The site on this type III secretion system chaperone from Thalassomonas poses a problem of mixed chemistry. Aromatic and other nonpolar side chains line its strands, with acidic and basic groups close by. A binder has to cover the oily surface while accommodating charges that are costly to pull out of water. All structures and outcomes here are model predictions, and experiments could tell a different story.

Target sequence: MTEHTTHLQAWLNEMGRQQGTNFTLDEQGRCFIKANDETSLCLFGIAGSDHFYINVELIEVPVTAAENLFKCALSLNLFQQETRGATIAFDDQANMLMLCYSGSYESNSFQDFSNVLNNMIDLTASLKPQLQESLSDHAQGSAPLQETAPFMHEGGLRL

Starting binder, an 87-residue minibinder: MSDRDILRRLRLLRGFLKTKLQVLAESGGDNPAERRETLRDAIATAREIRASLRRLRRVSPDKAAYDRQIARISGQIRISQRQLRAV

The predicted pose of the binder on its target:
């Protein structure tokens, strides 16, 4: 385990202490977390990187009629304000939209790390319905619901 | 582990592998032992992905979609193996 993944494991130890459970990096520096029935994430460090990474599943991209979904995702990415520094990305091999974040160990305290993780879980909960609604415009007589509602939670950092 | 759980883990493993390969490509490579270890780990991750794809393929009515993914990840394994030999 590198010096940076040891740092990440120390953060995970403190988080586990606060939540009454264990979070352990595997031999490759990965921790897979099922935050709830609909939210799965991977939290990891990489040898040679001074950054930690968080990837969260958002939504499967349908085989057809995905244009509105991609437009919605790109609009949400604009200036990273609605994603609070995270990025909505497309994994074309998995056919999946993901929410991705990287941050440096040097510029983040444990509290910053914990806040980002909780914020990503909260963002996933708010982004999924908007992304799913962009697919619902197959209802031919209806305009999509407003997609510009705020997705960022003000002050919603907690542990 | 259910097939749904295998699929979810597989998707996250793809993101992890892509990030690891990007870090490898961006590093100066001035630590050969670290580079070799990271390449071995990337190959191991790609093999995890391939094993999961093969498992899901067995029960899928759309075997061709999995065959394409298996071919793609097998190509990545060969690339990473060549890179490891060159360190």
């Amino acid at each position: 385990m590198t010096e940076h993944t040891t740092h990440l494991q120390a953060w995970l130890n403190e988080m586990g202490r606060q939540q009454g459970t264990n979070f352990t990096l595997d031999e490759q520096g990965r921790c897979f977390i099922k935050a709830n029935d609909e939210t799965s994430l991977c939290l990891f460090g990489i040898a040679g990187s001074d950054h930690f990474y968080i990837n969260v599943e958002l939504i499967e991209v349908p085989v057809t009629a995905a244009e509105n979904l991609f437009k919605c995702a790109l609009s949400l990415n604009l200036f990273q304000q609605e994603t609070r520094g995270a990025t909505i990305a497309f994994d074309d091999q998995a056919n999946m939209l993901m929410l991705c974040y990287s941050g440096s160990y040097e510029s983040n305290s444990f509290q910053d790390f914990s806040n980002v993780l909780n914020n990503m879980i909260d963002l996933t909960a708010s982004l999924k319905p908007q992304l799913q609604e962009s697919l619902s415009d197959h209802a031919q007589g209806s305009a999509p619901l407003q997609e510009t509602a705020p997705f960022m939670h003000e002050g919603g950092l907690r542990l | 582990m259910s097939d749904r759980d295998i699929l979810r883990r597989l998707r996250l493993l793809r993101g992890f592998l892509k990030t690891k390969l990007q870090v490898l490509a961006e590093s100066g490579g001035d630590n050969p032992a670290e580079r070799r270890e990271t390449l071995r780990d990337a190959i191991a991750t790609a093999r995890e992905i391939r094993a999961s794809l093969r498992r899901l393929r067995r029960v899928s009515p759309d075997k061709a979609a999995y065959d394409r993914q298996i071919a793609r990840i097998s190509g990545q394994i060969r690339i990473s193996q060549r890179q490891l030999r060159a360190v």

The binder's first helix lies across the target's strands, and its second helix supplies further contacts. Each design makes one or more swaps in the parent sequence, meaning the best binder so far, and is compared with it.

## Design 1: K18→R

Our calculations indicate that K18→R is neutral toward complex formation with the target. K18, on the first helix, has no lasting contact, whereas arginine forms salt bridges with target D91 and D92. The charges match, but the cost of shedding water and immobilizing a long side chain may cancel the attraction. The swap is not kept.

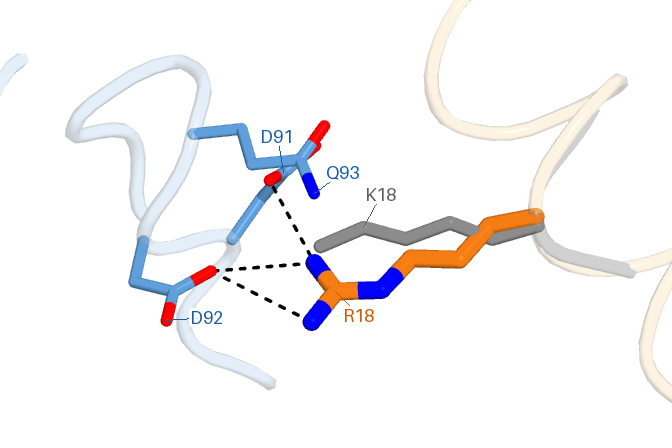
K18→R beside target D91, D92 and Q93, with the old side chain gray, the new one orange and target residues blue. These views use one predicted model apiece and draw its polar contacts as dashes; some don't hold up in repeat predictions, and the text doesn't count them.

## Design 2: D5→E, F16→M, T38→S

After D5→E, F16→M and T38→S, the binder is predicted to hold the target more loosely than the parent sequence does. On the first helix, neither acid at position 5 has a steady partner. M16 keeps target R30 and F44 but trades Q28 for F32 and C42. On the second helix, S38 hydrogen-bonds to the backbone of target A47. Meanwhile, binder R8, R11 and L13 each lose some packing, which may outweigh the gains. No single swap can be blamed, and none is kept.

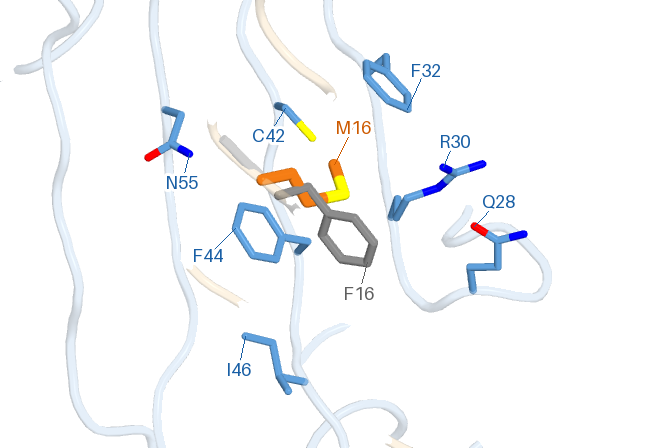
F16→M among target Q28, R30, F32, C42 and F44.

## Design 3: R9→F, L12→Q, R14→K

The variant carrying R9→F, L12→Q and R14→K, all on the first helix, behaves in the model as a compromised binder. F9 stays against target F32 and removes a positive charge near target R30, while K14 adds target A94 to its contact with Q93. L12 fills a pocket formed by target F32, S40, L41, C42 and N55. Glutamine hydrogen-bonds to the S40 backbone there but loses L41 and N55. A polar amide in this partly oily pocket is a plausible cause, though not an isolated one. The parent sequence stays.

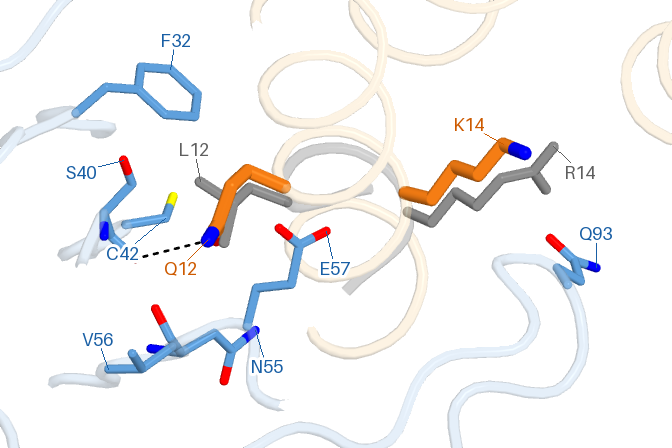
L12→Q and R14→K, with target F32, S40, C42, N55 and Q93.

## Design 4: L7→I, L12→W, D41→E

Here L7→I, L12→W and D41→E are evaluated together, and the result is a looser predicted binder than the parent sequence. Position 7 has little contact either way. W12 reaches target E57 and M98 but loses S40, and E41, on the second helix, leaves target Q28 for the A47 backbone. The whole binder shifts, pulling its R9 from target F32 and its R11 from target E57 and E60. Tryptophan may be too bulky for the pocket. All three swaps are dropped.

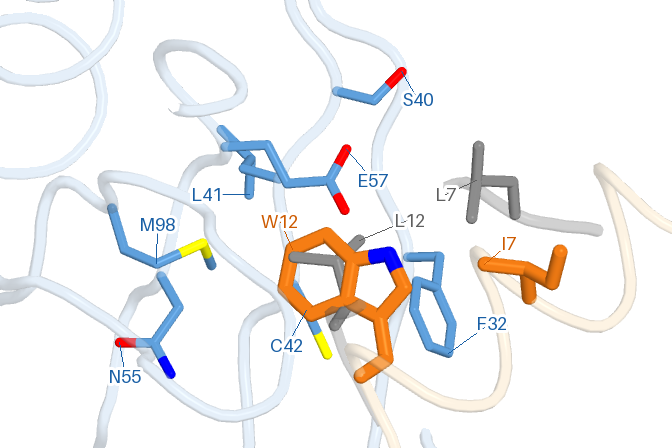
L12→W and L7→I, with target F32, S40, L41, C42, N55, E57 and M98.

## Design 5: R11→L

If we introduce R11→L, we see looser predicted binding. R11, on the first helix, lies along target E57, E60, A94 and M96 and forms a salt bridge with E60. Leucine retains only E57 and M96. It probably suffers from placing hydrocarbon against a carboxylate while offering no polar partner in return. The parent sequence is unchanged.

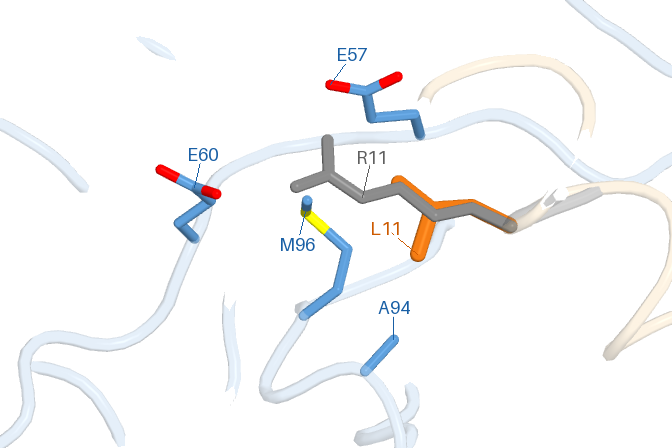
R11→L beside target E57, E60, A94 and M96.

## Design 6: R11→N

Our calculations indicate that R11→N favors complex formation with the target. Asparagine also gives up the salt bridge with target E60, but it hydrogen-bonds to target E57 and still rests against A94. The contrast with leucine, which is similar in size, suggests that a well-placed hydrogen-bond donor matters more here than a positive charge. This design becomes the parent sequence.

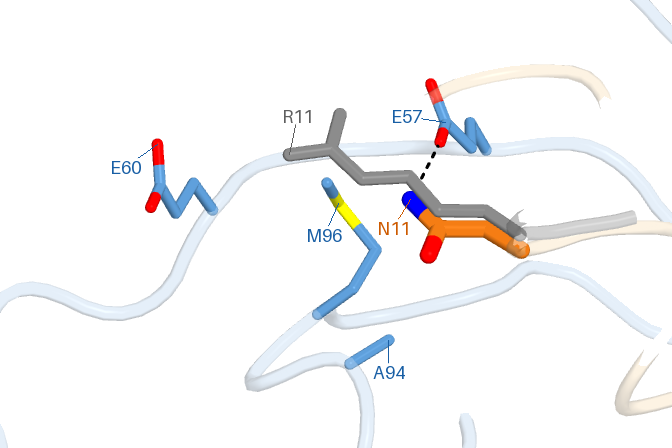
R11→N beside target E57, E60, A94 and M96.

## Design 7: F16→W, V23→I, E34→A

After F16→W, V23→I and E34→A, the binder is expected to hold on far more loosely than the parent sequence does. In the parent, F16 touches target Q28, R30 and F44, V23 touches target I46 and S49, and E34, on the second helix, touches target A47. The variant cannot be placed reliably, so its contacts offer no explanation. Crowding by the two larger side chains is only a guess. The swaps are discarded.

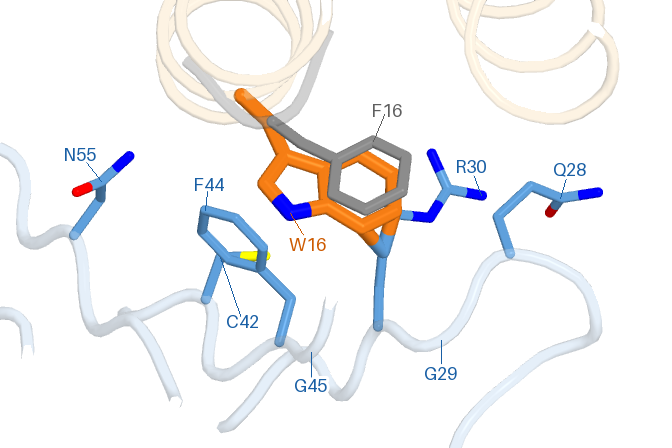
F16→W with target Q28, R30, C42 and F44.

## Design 8: L7→S, K18→R, T19→Q

The variant with L7→S, K18→R and T19→Q behaves as an improved binder in the predictions. S7, like leucine, only grazes target E57. R18 pairs with target D91 and D92 and also touches Q93. Q19, further along the first helix, meets the same target residues as threonine: F44, I46 and Y53. Binder R4 also gains a salt bridge with target E38. Since K18→R alone was neutral in an earlier parent, the gain may involve the other swaps or the combination. All three are carried forward.

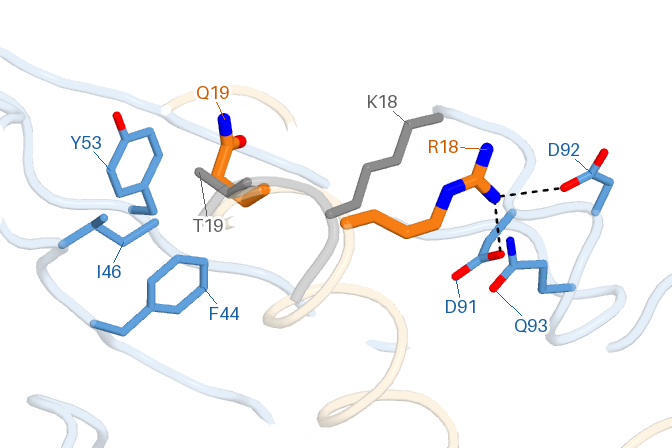
T19→Q and K18→R, with target F44, I46, Y53, D91, D92 and Q93.

## Design 9: L13→N, R14→Y, K20→M

Next under evaluation are L13→N, R14→Y and K20→M, which together give a tighter predicted binder than the parent sequence. N13 exchanges packing on target F32 for a hydrogen bond to target R30, a good partner for an amide oxygen. Y14 keeps target Q93 and A94, and M20 keeps target I46, each now without a positive charge. The binder also gains contacts with the target loop at A47 and G48, though its R4 salt bridge and a hydrogen bond from its T45 to target Q28 disappear. The credit cannot be divided, and all three first-helix swaps enter the parent sequence.

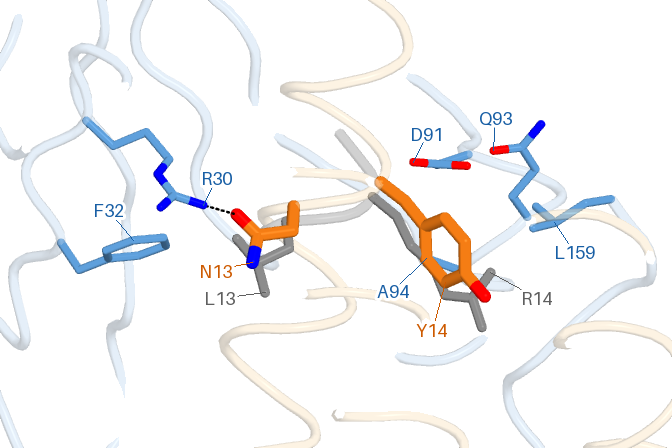
R14→Y and L13→N, with target R30, F32, Q93 and A94.

## Design 10: R9→G, E37→K, A44→D

If we introduce R9→G, E37→K and A44→D, predicted binding holds steady. G9 loses contact with target F32. On the second helix, K37 stays against target A47 and adds a hydrogen bond to the backbone of target E27, while D44 only brushes target Q28. Binder T38 loses its hydrogen bond to the backbone of target G48. These changes may be small or may offset one another. None is retained.

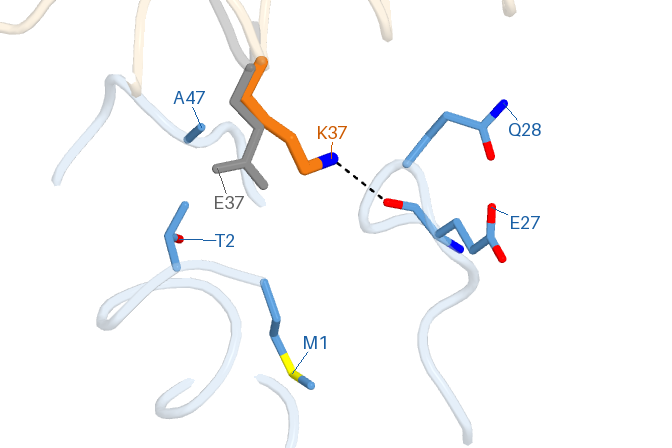
E37→K near target E27, Q28 and A47.

## Design 11: E34→D

Our calculations indicate that E34→D neither favors nor disfavors complex formation. The shorter acid keeps both the charge and the contacts with target A47 and G48, so reach seems unimportant beside this loop. The parent sequence keeps E34.

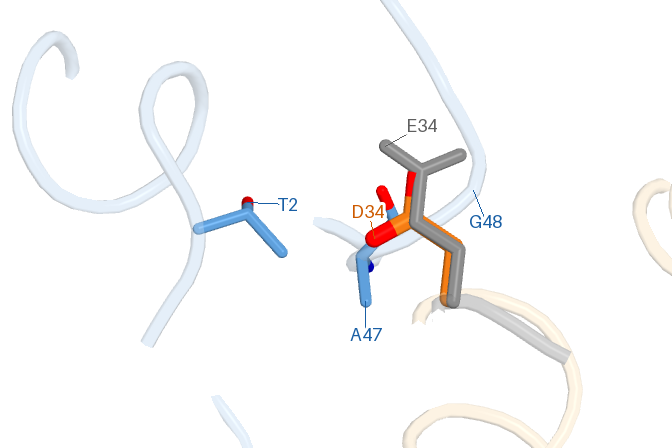
E34→D beside target A47 and G48.

## Design 12: Q19→L

After Q19→L, the modelled binder holds the target more loosely than the parent sequence does. Leucine looks like a natural partner for target F44 and Y53, and it touches both, but it loses I46, which threonine and glutamine each reach. Fit to the whole patch appears to count for more than hydrophobicity alone. Q19 stays.

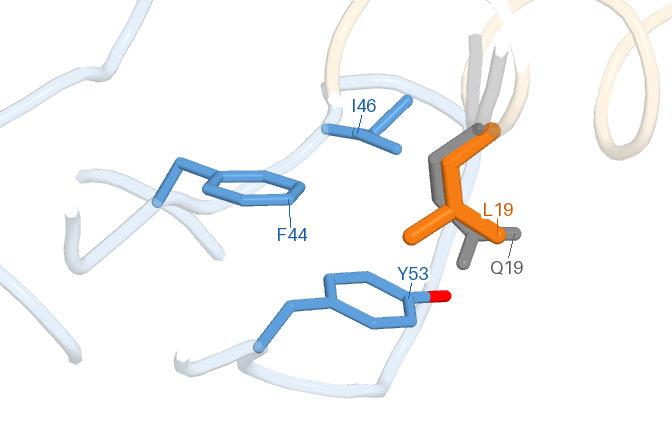
Q19→L against target F44, I46 and Y53.

## Design 13: F16→E

Variant F16→E behaves as a severely compromised binder in the model. Glutamate gains a salt bridge with target R30, loses Q28 and remains against F44. The likely problem is a carboxylate partly buried beside an aromatic ring, where one ion pair cannot repay the loss of water. The swap is rejected.

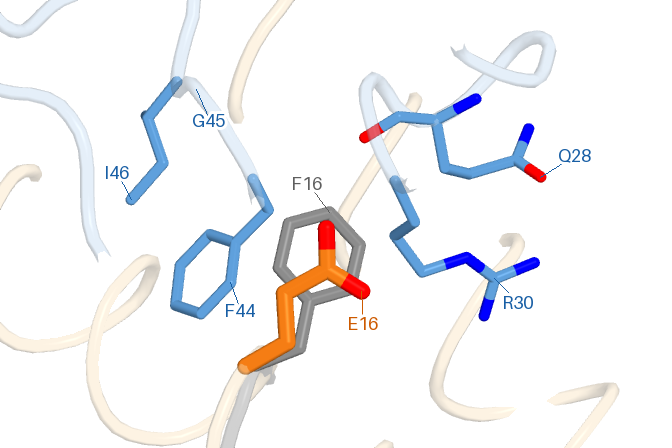
F16→E among target Q28, R30 and F44.

## Design 14: R8→M

With R8→M under evaluation, the resulting binder is predicted to be about as tight as the parent sequence. R8, early in the first helix, touches target E57 but sits near the positive charge of target K34. Methionine removes that pairing of like charges, keeps E57 and adds target S40. Perhaps the repulsion is mild, or is balanced by arginine's attraction to E57. R8 remains.

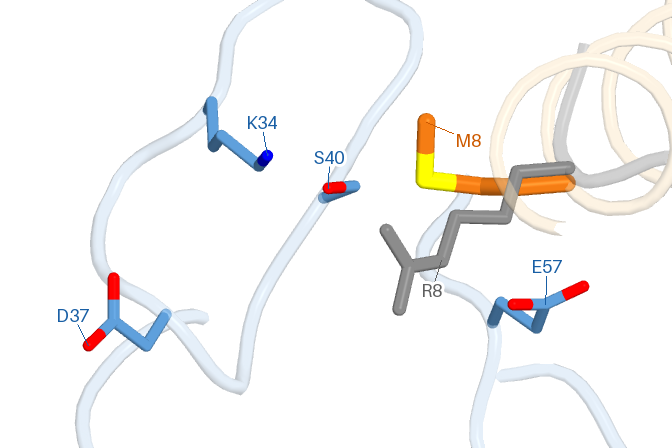
R8→M near target K34, S40 and E57.

## Design 15: R8→W, E48→L, Q69→R

If we introduce R8→W, E48→L and Q69→R, we see little change in predicted binding. W8 leaves target E57 to lie against F32, K34 and S40. L48, on the second helix, gives up a salt bridge with target R30, and R69, on the third, only skims target Q93 and A94. New packing, including binder L12 on target M98, may compensate for the lost ion pair. The parent sequence stands.

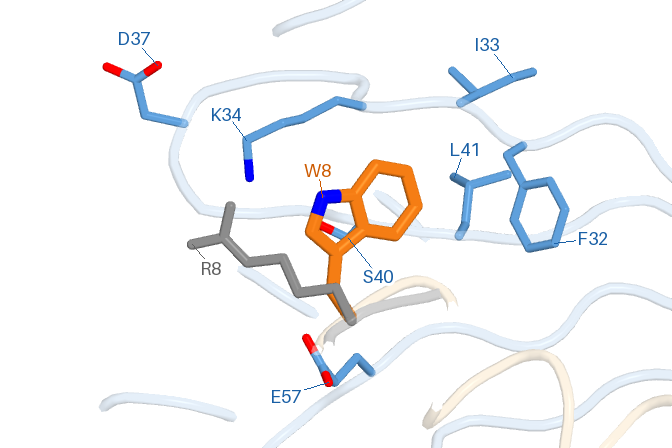
R8→W with target F32, K34, S40 and E57.

## Design 16: D41→E, E48→Y, R72→M

Our calculations indicate that D41→E, E48→Y and R72→M together strongly disfavor complex formation. E41 still touches target Q28, and M72, on the third helix, makes only faint contact with target Q93. Y48 loses the salt bridge with target R30 and finds no replacement. That bridge also goes missing in design 15 without a net penalty, so the contacts do not readily explain a drop this large. Nothing is carried forward.

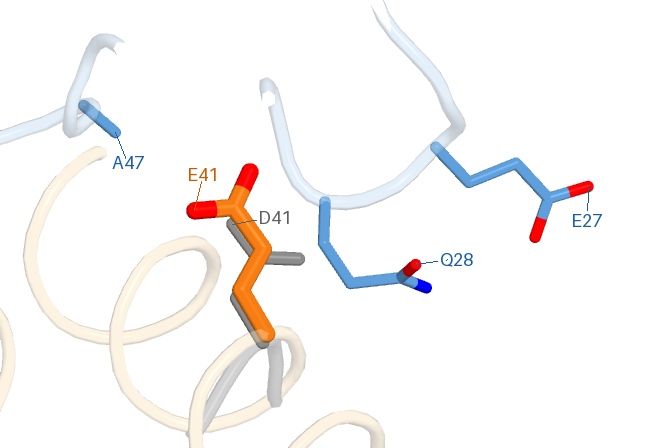
D41→E near target E27, Q28 and A47.

## Design 17: F16→A

After F16→A, the binder is expected to hold on about as tightly as the parent sequence does. Alanine keeps only target F44, while binder N13 picks up contact with target F32. The ring is therefore dispensable in the model, which suggests that glutamate's penalty comes from its charge more than from the missing phenyl group. Alanine's preference for helices may also offset the lost packing. The parent sequence retains F16.

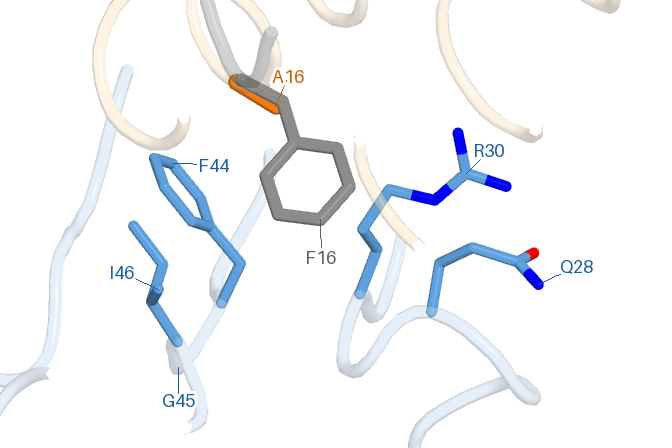
F16→A with target Q28, R30 and F44.

## Design 18: L12→F, E48→R, I73→V

The variant with L12→F, E48→R and I73→V behaves as a compromised binder in the predictions. F12 keeps all of leucine's partners and adds target V56 and M98, though more contact can also mean crowding. R48 replaces the salt bridge to target R30 with a like charge, and position 73, on the third helix, stays out of the interface. Either crowding or repulsion could be responsible. The swaps are not kept.

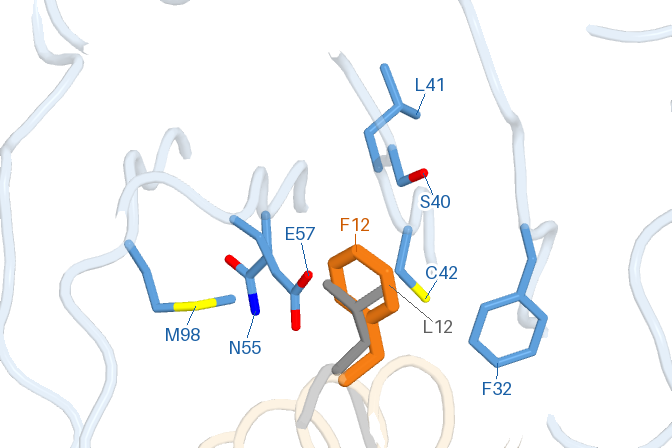
L12→F among target F32, S40, L41, C42, N55, E57 and M98.

## What this target wants

The best binder overall is design 9, which carries L7→S, R11→N, L13→N, R14→Y, K18→R, T19→Q and K20→M. Its interface is modelled with confidence, and it is predicted to bind far better than the starting binder.

Final sequence: MSDRDISRRLNLNYGFLRQMLQVLAESGGDNPAERRETLRDAIATAREIRASLRRLRRVSPDKAAYDRQIARISGQIRISQRQLRAV

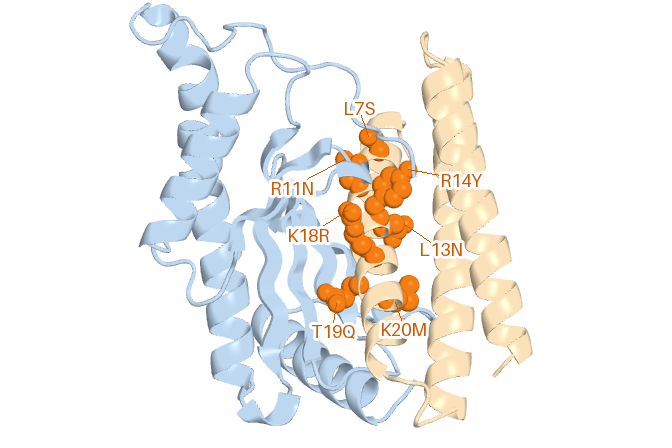
The final complex, with the target pale blue, the binder pale orange and side chains that differ from the start as orange spheres.

The predictions favor an interface carried by the binder's first helix. Position 12 appears to want leucine in the pocket around target F32 and C42, since every design with glutamine or an aromatic there fares worse, although always alongside other swaps. Position 11 favors a short polar donor for target E57. Position 16 accepts phenylalanine or alanine against target F44, and position 19 prefers glutamine to leucine across target F44, I46 and Y53.

With the benefit shown only in combinations, the predictions also favor N13 at target R30, Y14 over target Q93 and A94, R18 at target D91 and D92, and M20 on target I46. The second helix adds contacts with the target's A47–G48 loop and a salt bridge from E48 to target R30. Binder positions 8 and 34 tolerate the changes tried singly.

Above all, the predictions argue against an acid at position 16. They also disfavor leucine at 11 or 19, and less directly, tryptophan at 12 or 16 and a positive charge at 48. An added salt bridge or a larger contact patch does not by itself bring tighter predicted binding, because each side chain must also suit the shape and polarity of its surroundings.